# Fitting a minibinder to PRL2-8

The binding site on PRL2-8 poses a mixed chemical problem. It is crowded with arginines, which are charged and comfortable in water, yet between them lie aromatic rings, prolines and other nonpolar groups. A binder has to cover this surface while making up for the water it displaces.

Target sequence: MSTLPVFRWHLAPDGYATRRQLRARDLRPGGQDVAAQLERPRRRGRPPLVAYLYRVDLAKPVRPMTAGRWRAHAAMMRARRTCPECHRDAGYVIPPTLGTCVTCAYPEEQRAA

Starting minibinder, 73 residues: DIEEVLEIIEDFAGSDEKNQEAYYDLKDMLENAERLSKRQIKYLLESFRQDFRRNGFDADEEFDYLFRYFGLQ

Every structure and outcome here was computed, and none was measured. Each candidate was made from the incumbent, the best design up to that point, and compared with it. Replacements always refer to the binder.

## Candidate 1: G14S

Given G14S, the model expected improved binding, and this candidate became the incumbent. Neither glycine nor serine at this helix 1 position held a steady contact with the target, but the neighboring binder residue S15 now rested against target Y52. Serine is less flexible than glycine, so it may have helped indirectly by steadying the adjoining loop.

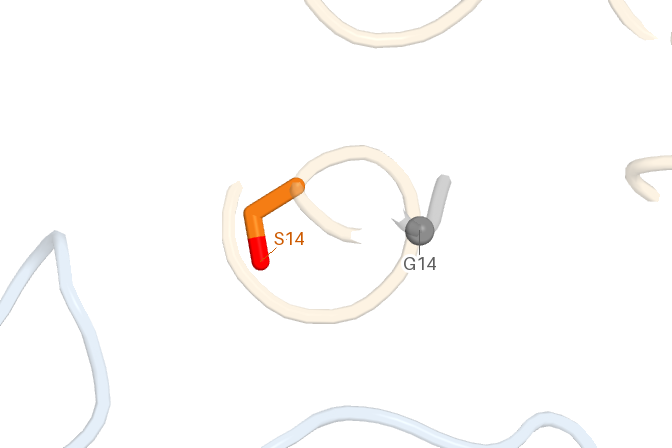
G14S, with the old residue in gray and the new in orange; target residues, blue in the close-ups, are too distant to appear here. The close-ups each come from a single predicted structure, whose polar contacts are dashed; the text goes by what most predictions agree on, which may be fewer bonds.

## Candidate 2: F48L and D58Q

With F48L and D58Q in place, predicted binding fell, and both were dropped. In helix 3, leucine still touched target P95, as phenylalanine had. At loop position 58, glutamine kept a backbone hydrogen bond to target R42 but lost the packing against it and the salt bridge to target R46. Elsewhere, binder E21 and M29 let go of the target while D28 and S47 gained contacts. The missing charge was a plausible cause, though the two replacements could not be separated.

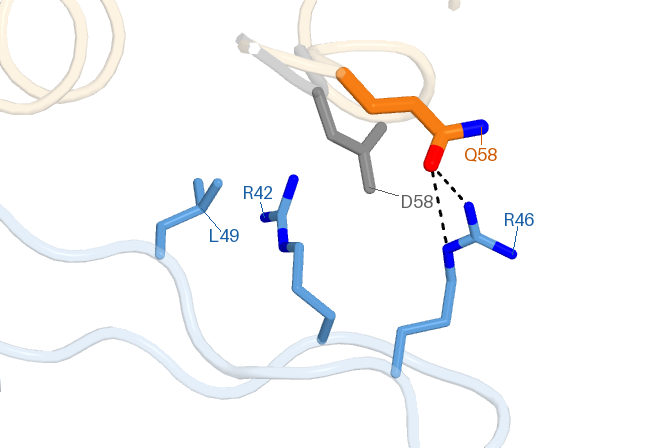
D58Q beside target R42, R46 and L49.

## Candidate 3: Y43R and S47A

With Y43R and S47A, both in helix 3, the computed affinity rose, and the pair joined G14S in the incumbent. Arginine preserved tyrosine's contacts with target V102 and Y106 and added a salt bridge to target E109. Alanine stayed against target P95 and also met T97 and L98, a largely nonpolar patch suited to a methyl group. Either or both may have outweighed the polar contacts lost by binder R39 and R54.

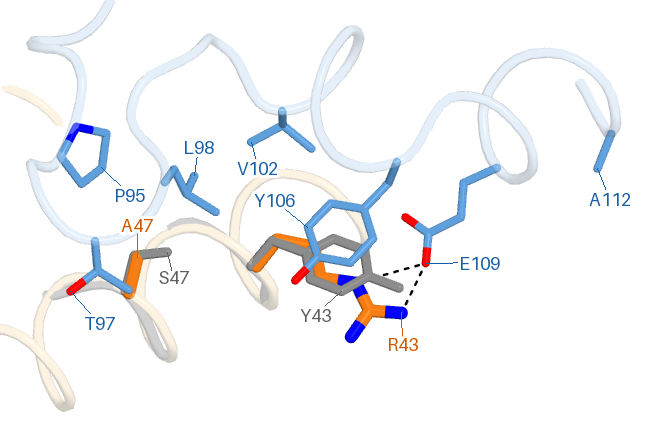
Y43R and S47A among target P95, T97, L98, V102, Y106 and E109.

## Candidate 4: Q50L and A59Y

For Q50L and A59Y, the predicted consequence was a large loss of binding, so the incumbent stayed. Leucine in helix 3 touched target T97, much as glutamine had. In the following loop, alanine had only grazed target R42, whereas tyrosine lay against target L49, which binder F57 no longer reached. The new ring may have displaced F57, although a cost from Q50L could not be excluded.

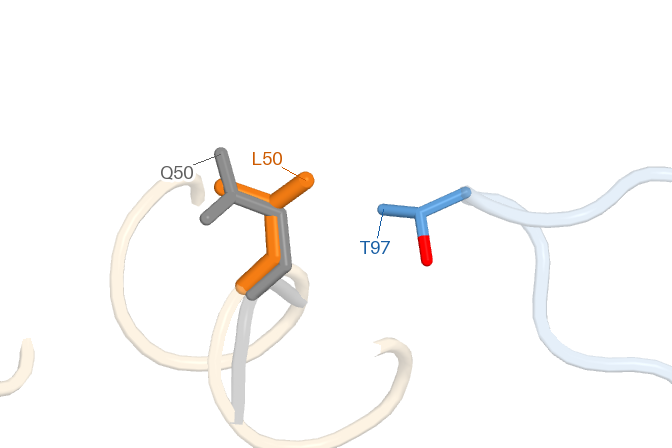
Q50L next to target T97.

## Candidate 5: D11E and R43Y

Given D11E and R43Y, the model expected diminished binding, and neither was kept. In helix 1, the longer glutamate retained aspartate's links to target T18 and R20 and also reached Q21 and L38. However, binder E7 lost its salt bridge to target R20, and binder F12 lost touch with target L38. Restoring tyrosine at binder position 43 removed the bridge to target E109. Either disturbance could have been responsible.

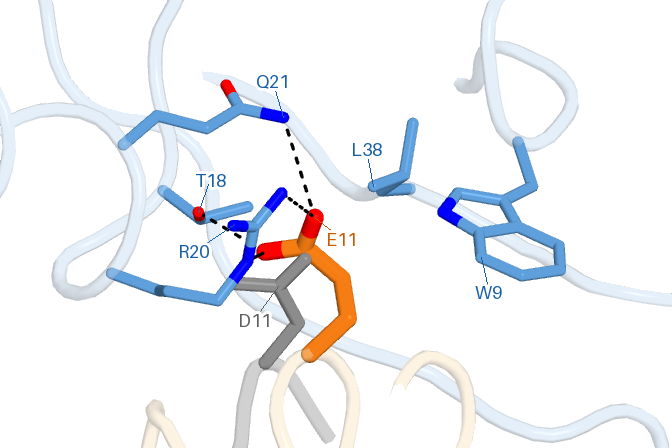
D11E with target W9, T18, R20, Q21 and L38.

## Candidate 6: E7N

With E7N in place, modelled binding stayed about level, and the incumbent stood. Asparagine still leaned on target R20 from helix 1 but could not form glutamate's salt bridge. Binder D11 also paired with that arginine, perhaps making this charge dispensable.

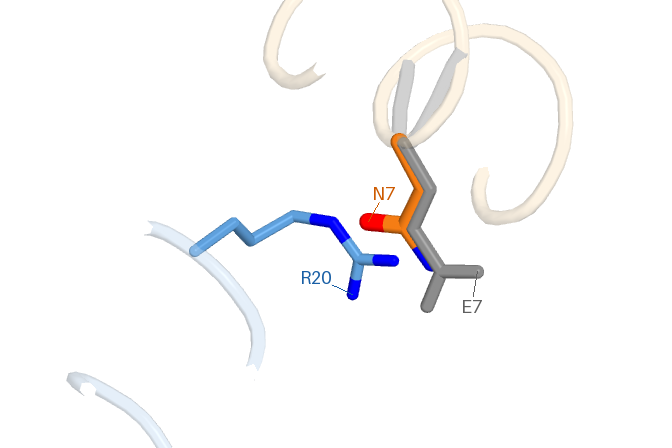
E7N beside target R20.

## Candidate 7: F12W and E21Q

With F12W and E21Q, predicted affinity fell, and the pair was discarded. Tryptophan in helix 1 occupied the same pocket as phenylalanine, formed by target W9 and the strand residues L38 to R40 and L49 to A51. Glutamine in helix 2 stayed against target R80 without the salt bridge. This candidate alone could not distinguish an oversized ring from a missing charge.

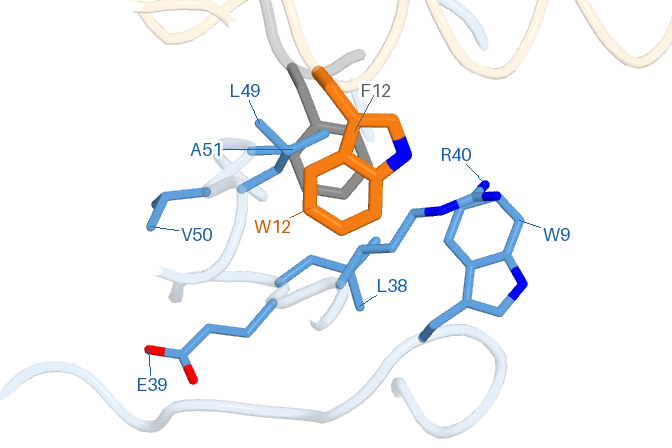
F12W among target W9, L38, E39, R40, L49, V50 and A51.

## Candidate 8: R39L

R39L made little predicted difference to complex formation and was not adopted. In the incumbent, this helix 3 arginine touched target E109 without forming a salt bridge. Leucine supplied the same contact, suggesting that the charge contributed little.

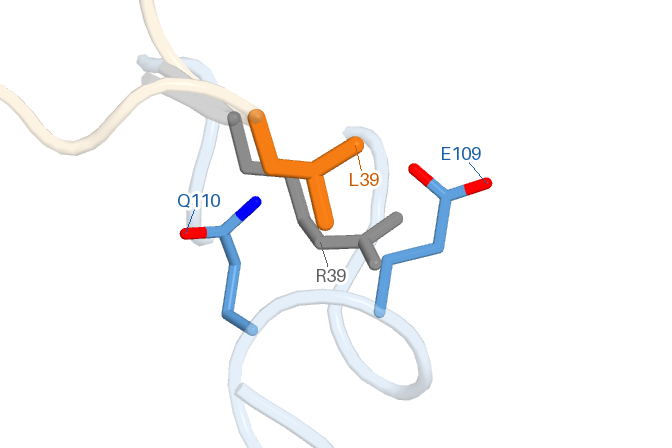
R39L near target E109 and Q110.

## Candidate 9: E21K

Given E21K, the model expected essentially unaltered binding, so glutamate remained. Lysine gave up both the packing and the salt bridge with target R80 and found no lasting partner. Tolerance of a reversed charge suggested a peripheral position, from which lysine could turn toward water.

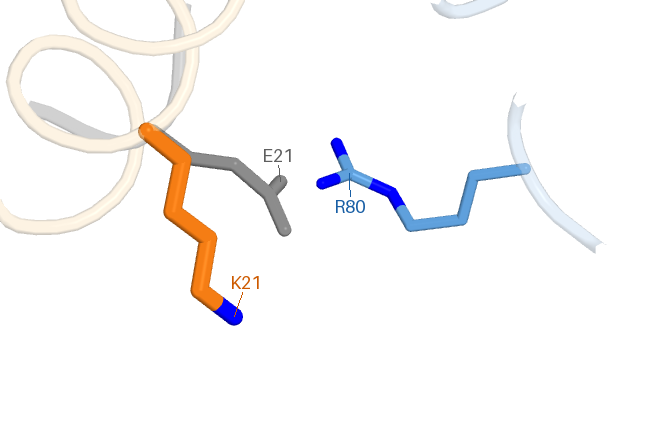
E21K and target R80.

## Candidate 10: D28N

With D28N in place, computed binding held roughly steady, and the incumbent was retained. This helix 2 position traded a salt bridge to target R81 for glancing contact with target G91, Y92 and V93, while binder R43 slipped off target V102. Those losses apparently cost little overall.

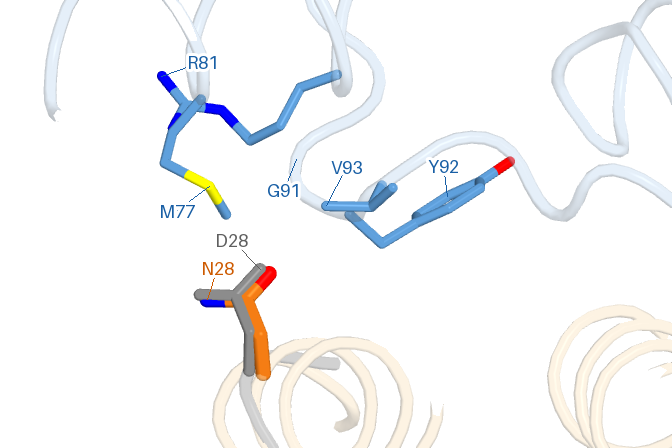
D28N with target M77, R81, G91, Y92 and V93.

## Candidate 11: D25K and D51A

With D25K and D51A, predicted affinity fell sharply, and both were rejected. Lysine in helix 2 still touched target V93, but it put a positive charge beside target R80, where aspartate had formed a salt bridge. Binder E21 lost hold of that arginine too. In helix 3, alanine only brushed target P96 and gave up aspartate's hydrogen bonds to the backbone and side chain of target T97. Repulsion, lost hydrogen bonds or both could have explained the drop, which new contacts from binder D28 and A47 did not offset.

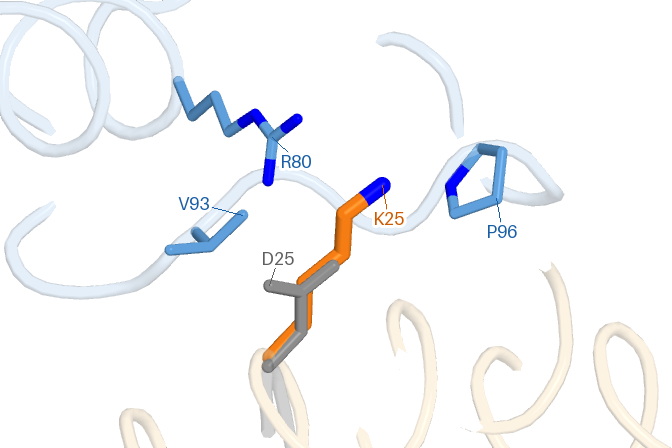
D25K near target R80, V93 and P96.

## Candidate 12: E61D

For E61D, the modelled consequence was no clear change, and it was not carried forward. Glutamate in helix 4 had lain against target R42 and R43, with a salt bridge to the former and a hydrogen bond to the latter's backbone. The shorter aspartate paired instead with target R43 and R46. This arginine-rich loop seemed to offer an acid alternative partners.

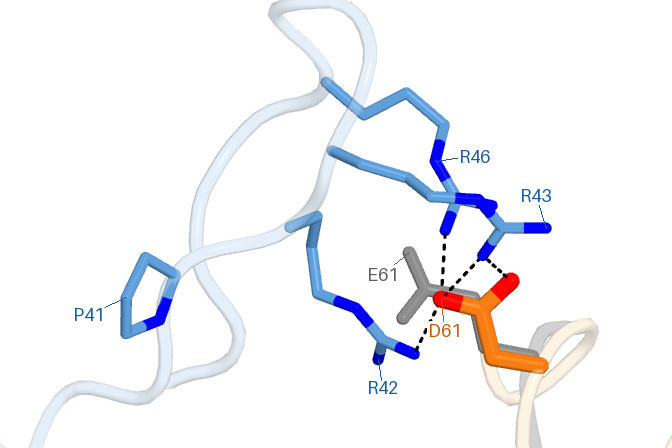
E61D beside target P41, R42, R43 and R46.

## Candidate 13: F12Y

Given F12Y, the model expected much the same binding, and phenylalanine stayed. Tyrosine kept most of the pocket contacts but lost those with target W9 and E39. Binder I8 also left target W9, and binder E62 lost its bridge to target R40. The contacts did not explain why these losses were tolerated.

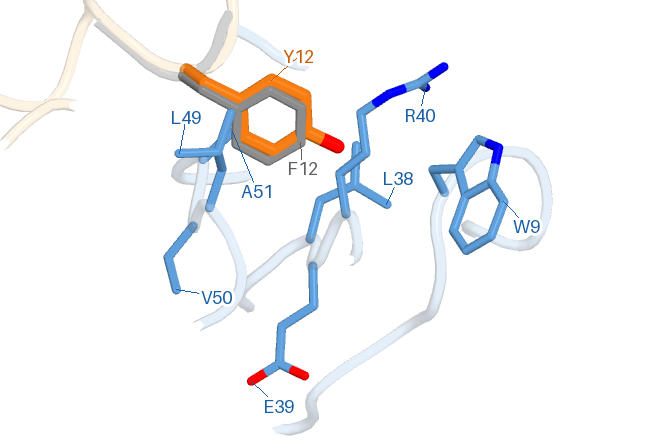
F12Y among target W9, L38, E39, R40, L49, V50 and A51.

## Candidate 14: I8F

With I8F in place, predicted binding stayed near level, leaving the incumbent unchanged. Phenylalanine in helix 1 kept isoleucine's contacts with target W9 and R40 and added L49, while binder D11 gained a hydrogen bond to target W9. Binder E61, however, loosened its grip on target R42 and R43, so gains and losses may have cancelled.

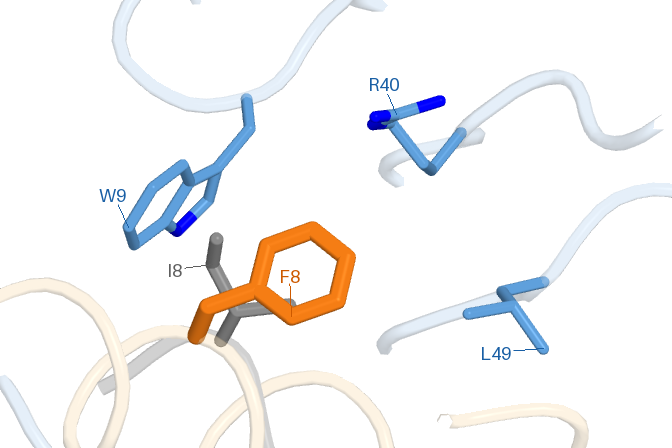
I8F with target W9, R40 and L49.

## Candidate 15: E10Y

With E10Y, computed affinity fell steeply, and the replacement was dropped. Tyrosine still lay against target R20 from helix 1, but glutamate's salt bridge to target R23 was gone. Binder D58 also lost its packing against target R42. The bridge probably mattered, though the ring's bulk may have added to the cost.

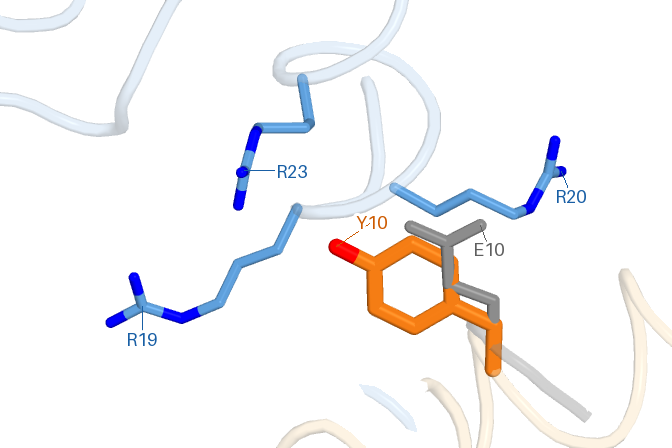
E10Y near target R19, R20 and R23.

## Candidate 16: E21Q

E21Q alone made no appreciable difference to predicted binding and was not kept. Glutamine touched target R80 without glutamate's salt bridge, just as in candidate 7. That pointed to F12W as the likelier cause of the earlier decline, perhaps because tryptophan fitted the pocket less comfortably.

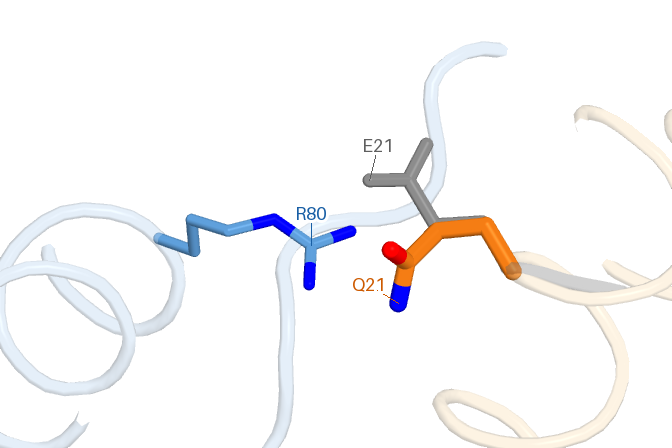
E21Q beside target R80.

## The best design

Candidate 3, carrying G14S, Y43R and S47A, finished as the best design. It was predicted to bind far better than the starting minibinder, with a confidently modelled interface.

Final sequence: DIEEVLEIIEDFASSDEKNQEAYYDLKDMLENAERLSKRQIKRLLEAFRQDFRRNGFDADEEFDYLFRYFGLQ

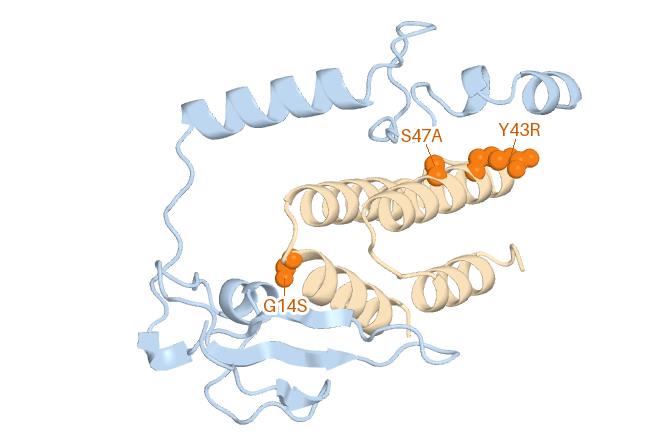
The whole final complex, with the target in pale blue, the binder in pale orange and the side chains from G14S, Y43R and S47A as orange spheres.

## What PRL2-8 wants from a binder

The predictions favored well-placed acids around nonpolar contacts. On binder helix 1, that meant E10 facing target R23, D11 at target T18 and R20, and phenylalanine or tyrosine in the pocket at position 12, with serine preferred to glycine at 14. On helix 3, they favored binder R43 and A47 as a pair: a long cation reaching target E109 and a small nonpolar group against target P95 to L98.

Salt bridges were not equally valuable in the models. The binder's charges at 7, 21 and 28 could each be removed singly, and either acid served at 61. Binder D25, D51 and D58 looked worth preserving, although each was changed only alongside another replacement.

The predictions argued most strongly against E10Y, D25K with D51A, and Q50L with A59Y. They also disfavored F48L with D58Q, D11E with R43Y and, by inference, tryptophan at 12.